# An antibody Fv against a SWIM-type domain protein

A tryptophan on a helix marks the site that this antibody Fv addresses on its target, a SWIM-type domain-containing protein from the TACK group of archaea.

Target sequence: MDDEVKRIKIHSMLSSLPWRSAIKALKYALRDKVERHSFSPSGRYFYVVRGELSDHIVLDDVFCSCMDHYLNVVIRGKRRACHHIASVVIAREFGKIREIEHKDQEFLGILRKIMLSEGMVIDV

Starting design: VH: QVQLQESGPGLVKPSETLSLTCTVSGGSISNRDYSWGWIRQPPGKGLEWIGSIAASGRTYYNPSLKSRVTISVDTSKNQFSLKMNSMTAADTAVYYCARGESDYSYEDEDTNLGAIDYWGQGTLVTVSS VL: QSALTQPPSVSGAPGQRVAISCTGSSANPELILIVHWYQQLPRTAPKLLIYGNKNRASGVPDRFSGSQSGTSASLVITGLQPEDEADYFCQSLDVITDPIVFGTGTKVTVL

Folding the sequences together gives this model.
Amino acid sequence: MDDEVKRIKIHSMLSSLPWRSAIKALKYALRDKVERHSFSPSGRYFYVVRGELSDHIVLDDVFCSCMDHYLNVVIRGKRRACHHIASVVIAREFGKIREIEHKDQEFLGILRKIMLSEGMVIDV
Amino acid sequence: QVQLQESGPGLVKPSETLSLTCTVSGGSISNRDYSWGWIRQPPGKGLEWIGSIAASGRTYYNPSLKSRVTISVDTSKNQFSLKMNSMTAADTAVYYCARGESDYSYEDEDTNLGAIDYWGQGTLVTVSS
Amino acid sequence: QSALTQPPSVSGAPGQRVAISCTGSSANPELILIVHWYQQLPRTAPKLLIYGNKNRASGVPDRFSGSQSGTSASLVITGLQPEDEADYFCQSLDVITDPIVFGTGTKVTVL
Repeated sequence: MDDEVKRIKIHSMLSSLPWRSAIKALKYALRDKVERHSFSPSGRYFYVVRGELSDHIVLDDVFCSCMDHYLNVVIRGKRRACHHIASVVIAREFGKIREIEHKDQEFLGILRKIMLSEGMVIDV
Repeated sequence: QVQLQESGPGLVKPSETLSLTCTVSGGSISNRDYSWGWIRQPPGKGLEWIGSIAASGRTYYNPSLKSRVTISVDTSKNQFSLKMNSMTAADTAVYYCARGESDYSYEDEDTNLGAIDYWGQGTLVTVSS
Repeated sequence: QSALTQPPSVSGAPGQRVAISCTGSSANPELILIVHWYQQLPRTAPKLLIYGNKNRASGVPDRFSGSQSGTSASLVITGLQPEDEADYFCQSLDVITDPIVFGTGTKVTVL
């Protein structure tokens, strides 16, 4: 395994972010704050980035439910990813994604719970 | 402009407790954009971070010093303090108080960002019998 | 303890370029990813020079620049001036547990 190649990939992702966001992405990625919730037998999944006060749903490297993603990625087009998406990418490279498995019948309940009851972060 | 000023004794006997206070002017110690810390430098040597305290009251300590260090805040005086027990000659150093950048957001309380943007002038503490 | 290593000293004549490296250990590869730099003039407190790898603090001349390669960080002084003679420290945050980590320090001498 080539740790230098991993560091160069992570450096490229972090360089696309403001430095304060880069620190946050590293913290989420390396503090076990990135979860992958997968559902059987369908095989569907989503990521959750756990904060102290609110959580964020991340769908691969294309969507995050946070206000930064909405404003700076979707509306303004200023950058390709928010720091929550970056934290998922970085956590994958470090092998730090926590895997959590569920049954398909739990899907809507788990999704709703994260969005509504555990510090839902869809902002207006 | 924010200014930091250390105060406390310049001489401490071995085995006794060091007590230093940092007075903050030109800004509020309760501002959640910042954390407040102590850093020391033995004469002619490098810098060693001792610990920090966030506006929330959360503390962070250097693991090598953690067992004998306490950092606290007095918001009514706009001050924060360092207590360090069991001083030895190896603890002789210039002690700086400092302001670190932090981030408060709706998903996390005080997030330490690591940059230190203001330093006090430093106070020499000598440990001698 | 420091996991960030710097050369003990570098020197240059006025007008020359000097570079100061900051390297981490293989045990903590994340420490070198985001780095801050401090200048400590003789008998003074350190002051923030560069933050977030490349951003100059207020009032810092543009002859000071920082960069990061993914495996090391570097502070470069071009057009070296006599007033640049100082100690320089890199610093990072251990993002796992929040300790602040200073580099070993580099003395810059202007010949």

Every structure and binding effect here is computed, and none is measured. HC and LC mark the binder's heavy and light chains, each numbered sequentially; residues without a chain label are the target's.

The tryptophan, W19, lies among the helical residues R20, I23, K24 and K27, and the site extends to a loop carrying E52. The starting design is the first lead.

## Step 1: HC Y106W + LC L33V

Set against the current lead, this variant is predicted to be probably a weaker binder. In CDR-L1, LC L33 rests against L14 and L26, but the shorter valine reaches only L26. In CDR-H3, tryptophan merely grazes the target, as tyrosine did, while HC E107 and HC D108 lose hydrogen bonds to the E52 backbone. Either replacement could be responsible.

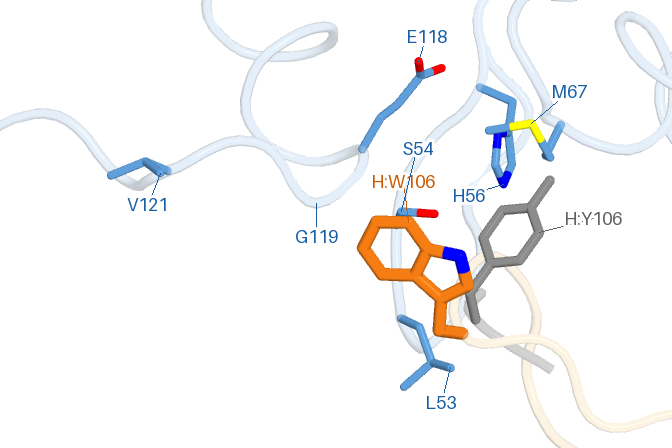
HC Y106W near target L53, S54 and H56, with the old side chain gray, the new one orange and the target blue. Only one of the repeated predictions is pictured each time, with dashes for its possible hydrogen bonds; only those that persist from model to model count as bonds in the text.

## Step 2: HC E107Y + LC T97E

Introducing this pair greatly decreases predicted affinity. HC E107 lies against H56 and H84, and its backbone hydrogen-bonds with E52 and L53. Tyrosine keeps only glancing contacts, perhaps because its ring fits poorly there. LC T97 in CDR-L3 only brushes R31, and glutamate finds no lasting partner.

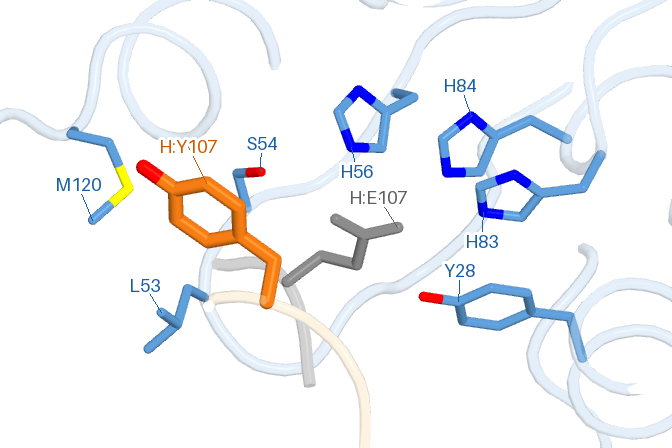
HC E107Y with target Y28, L53, H56, H83 and H84.

## Step 3: LC P29I + LC E30G

With these CDR-L1 replacements, computed affinity goes down. Isoleucine gains contact with D3 and R7, but glycine gives up the packing of LC E30 against L30. Backbone bonds from CDR-H3 to E52 and L53 also disappear, so reshaping one loop may disturb another.

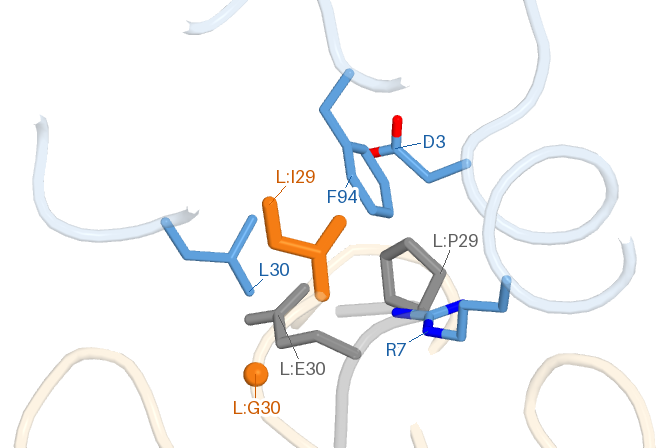
LC P29I + LC E30G with target D3, R7, L30 and F94.

## Step 4: HC D103Q + LC V95R

This variant is predicted to bind far more weakly than the current lead. In the lead, HC D103 forms a salt bridge with K24, and LC V95 nestles against L26 and K27. The variant cannot be placed reliably, but removing an acid and adding a base plausibly suits this positive surface badly.

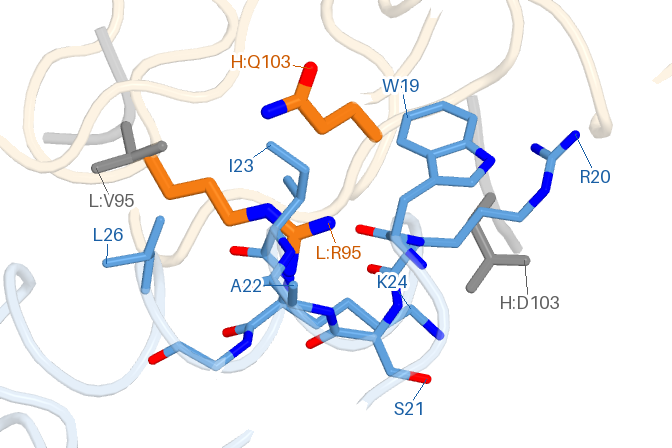
HC D103Q + LC V95R laid onto the earlier pose, by target R20, K24 and L26.

## Step 5: HC E101L + HC E109R

Introducing these CDR-H3 replacements increases predicted affinity. Leucine at HC 101 gives up a salt bridge with R20 but keeps contact with W19, a natural partner for a nonpolar side chain. Arginine at HC 109 keeps the backbone bond to E52 and adds a salt bridge, offering an opposite charge where there was a like one. Their separate contributions are unknown, and both carry forward in the new lead.

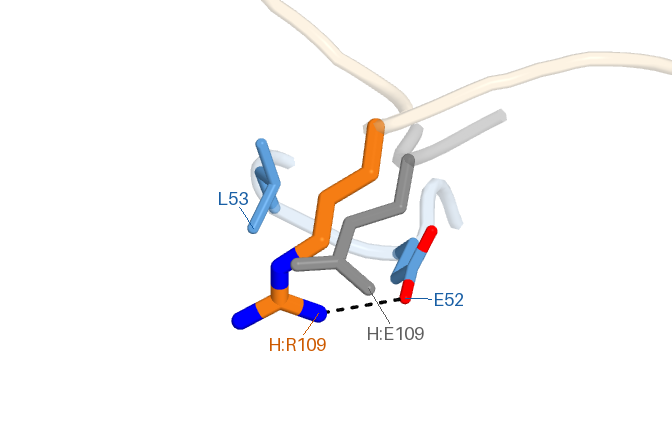
HC E109R with target E52 and L53.

## Step 6: HC R58L + LC L93N

For this pair, computed affinity falls steeply. Leucine removes the salt bridge from HC R58, in CDR-H2, to E52, and asparagine loses the faint contact of LC L93 with I23 and K27. HC T111 and HC N112 also let go of K27, suggesting that the neighbouring loop shifts.

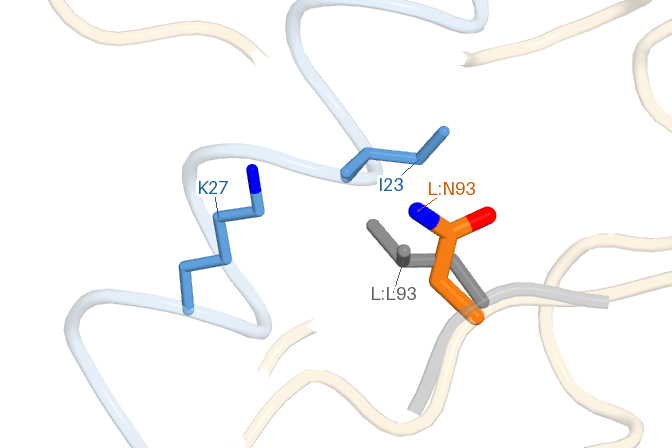
LC L93N with target I23 and K27.

## Step 7: LC L93Q + LC I96V

Against the current lead, this CDR-L3 variant is a weaker binder in the prediction. Glutamine still skims I23 and K27, and valine retains both the contact with L30 and the backbone bond to R31. These local contacts do not explain the decline, though HC E107 loses bonds to E52 and H83.

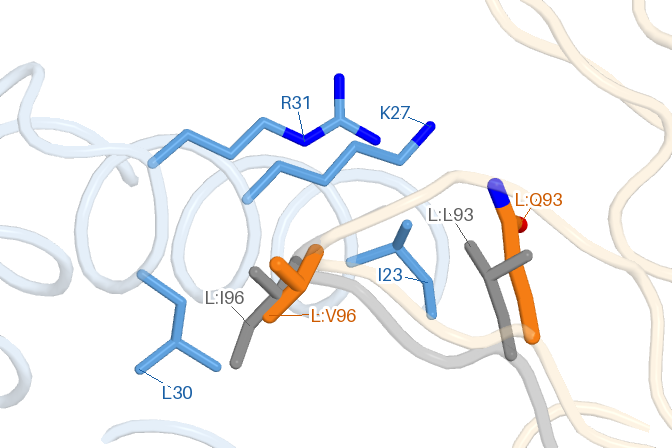
LC L93Q + LC I96V with target I23, K27, L30 and R31.

## Step 8: LC P29I + LC D98N

Introducing these replacements sharply lowers predicted affinity. LC D98 in CDR-L3 forms salt bridges with K27 and R31, which the similarly shaped but neutral asparagine only grazes. Isoleucine at LC 29 gains contact with R7 and F94. Lost charge is the likelier cause, although LC P29I was also in the setback of step 3.

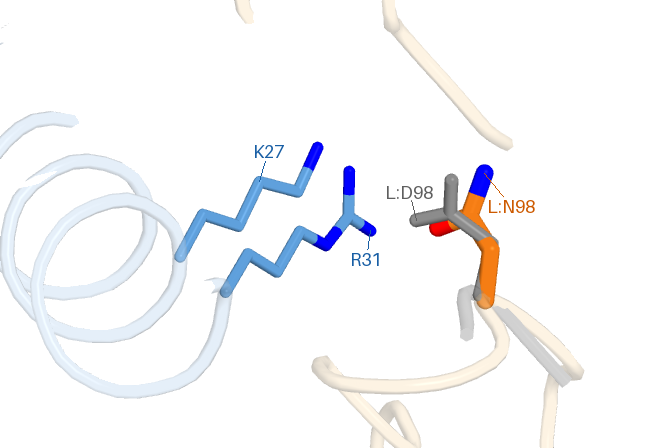
LC D98N with target K27 and R31.

## Step 9: HC L113Y + LC D98N

Here computed affinity drops a long way. In the lead, HC L113 in CDR-H3 sits against W19, R20 and I23; the variant has no trustworthy pose to compare. LC D98N recurs from step 8, adding to the suspicion that its charge matters and leaving the tyrosine's own effect open.

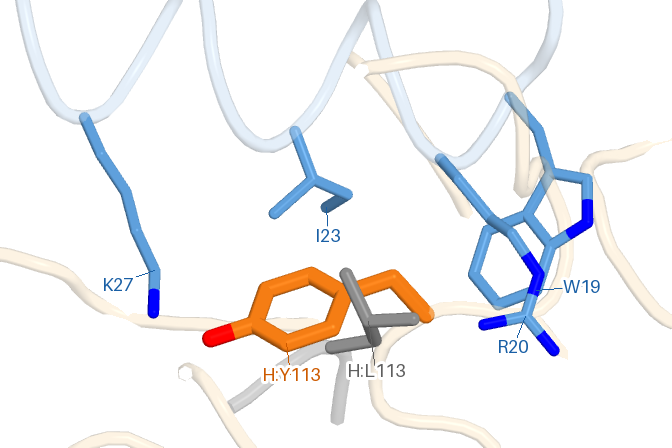
HC L113Y laid onto the earlier pose, with target W19, R20, I23 and K27.

## Step 10: LC G52Q + LC N55D

This CDR-L2 variant is expected to bind much more weakly than the current lead. Both original residues lightly touch W19. Glutamine presses against it, while aspartate loses contact. LC L33 leaves L14 and LC I96 leaves L30, so added bulk where glycine stood may push the light chain out of place.

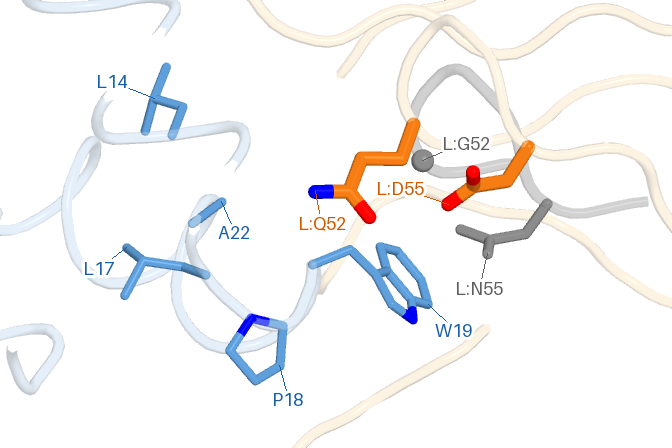
LC G52Q + LC N55D with target L14, P18, W19 and A22.

## Step 11: HC E107R + HC T111S

Introducing this pair greatly reduces predicted affinity. In the current lead, HC E107 hydrogen-bonds to Y28, H83 and H84; arginine contacts only L53. Serine, lacking threonine's methyl group, loses K27. Together with step 2, this suggests that the histidine-rich patch prefers a carboxylate, which can accept hydrogen bonds from several directions.

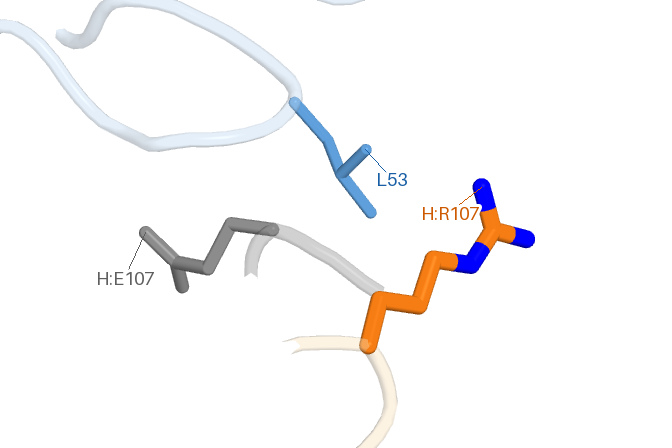
HC E107R by target L53, with the old binder laid onto the new pose.

## Step 12: HC R58K + HC L113T

With these replacements, computed affinity stays about level, and the lead is unchanged. Lysine does not maintain the salt bridge to E52, while threonine keeps W19 and I23 but loses R20. The HC R58 bridge therefore looks dispensable here, and its loss alone may not explain step 6.

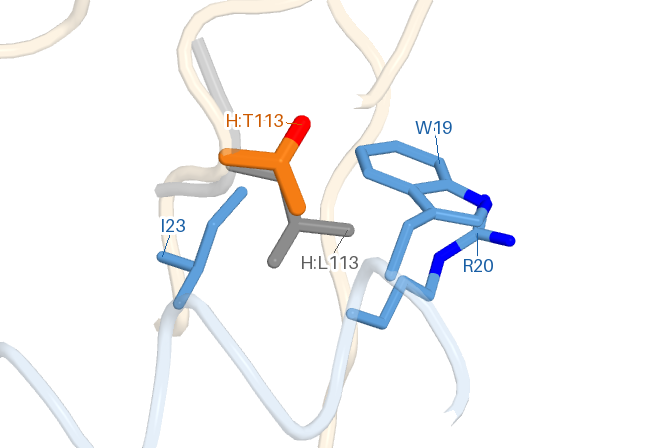
HC L113T with target W19, R20 and I23.

## Step 13: HC L101G + HC S102H

Compared with the current lead, this variant is a far weaker predicted binder. Glycine loses leucine's contact with W19, and histidine loses serine's light touch on R20. CDR-H3 also sheds backbone bonds to E52 and L53 as CDR-L1 gains contacts, suggesting that the whole binder shifts.

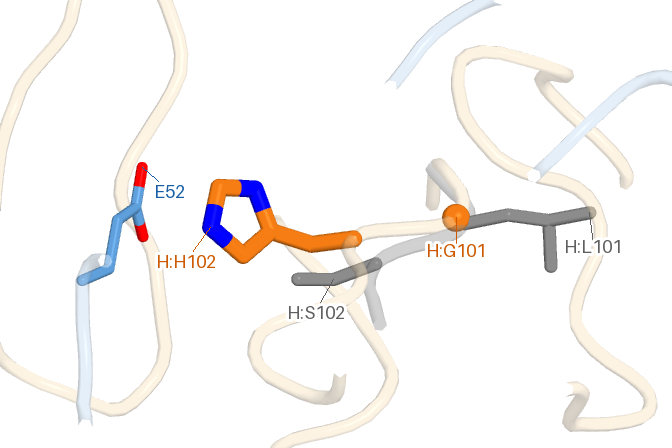
HC L101G + HC S102H and target E52, with the old binder laid onto the new pose.

## Step 14: HC Y106D + HC L113Y

Introducing this pair raises predicted affinity, and both replacements join the lead. At HC 106, aspartate trades packing against H56 for a backbone bond to S54. At HC 113, tyrosine keeps W19, R20 and I23 and also reaches K24, its broad ring plausibly covering more of the helix. HC D103 switches its salt bridge from K24 to R20. Neither replacement can be credited alone, but step 9 now points more firmly to LC D98N.

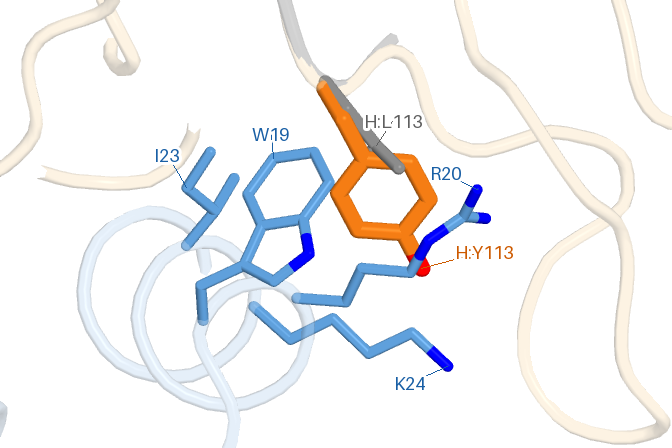
HC L113Y with target W19, R20, I23 and K24.

## Step 15: HC L101Y + HC T111S

For this pair, computed affinity is far lower. In the current lead, HC L101 touches W19 and HC T111 lies against K24 and K27; the variant yields no dependable pose. Tyrosine may crowd W19, or serine may weaken the lysine contacts, as suspected in step 11.

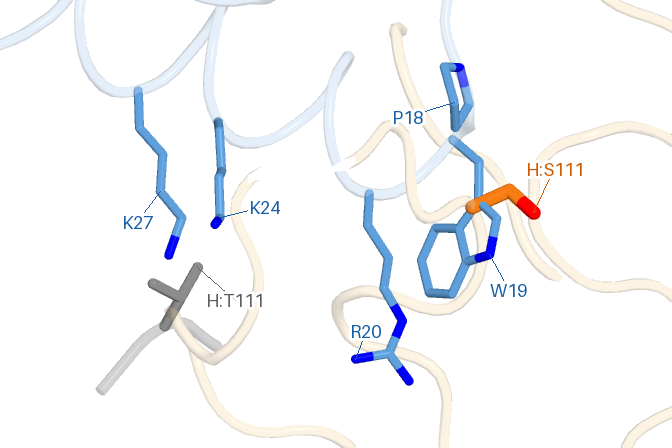
HC T111S laid onto the earlier pose, with target W19, R20, K24 and K27.

## What the target wants from a binder

The best design is the lead from step 14, carrying HC E101L + HC Y106D + HC E109R + HC L113Y. Its interface is confidently modelled, and it is predicted to bind far better than the starting design.

Final design: VH: QVQLQESGPGLVKPSETLSLTCTVSGGSISNRDYSWGWIRQPPGKGLEWIGSIAASGRTYYNPSLKSRVTISVDTSKNQFSLKMNSMTAADTAVYYCARGLSDYSDEDRDTNYGAIDYWGQGTLVTVSS VL: QSALTQPPSVSGAPGQRVAISCTGSSANPELILIVHWYQQLPRTAPKLLIYGNKNRASGVPDRFSGSQSGTSASLVITGLQPEDEADYFCQSLDVITDPIVFGTGTKVTVL

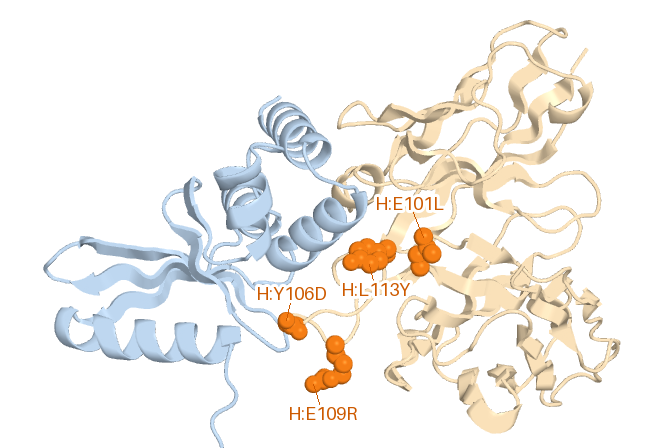
The final complex, with the target pale blue, the binder pale orange and side chains that differ from the start as orange spheres.

Since replacements came in pairs, preferences at single positions are inferences. The predictions favor nonpolar or aromatic cover around W19 and I23, with leucine at HC 101 and tyrosine at HC 113, although threonine there appears tolerated. They also favor leucine at LC 33 against L14 and L26, valine at LC 95 against L26 and K27, and threonine at HC 111 against K24 and K27.

The favored charges follow the local surface: aspartate at LC 98 for K27 and R31, aspartate at HC 103 for R20, and arginine at HC 109 for E52. Glutamate at HC 107 serves Y28, H56, H83 and H84, and aspartate at HC 106 accompanies a backbone bond to S54.

The predictions argue against neutralizing LC D98, putting a bulky or positive residue at HC 107, shrinking HC T111, making LC L93 polar or crowding W19 from CDR-L2. They favor preserving the backbone bonds between CDR-H3 and the E52 loop, which many of the weaker predicted binders lose in part.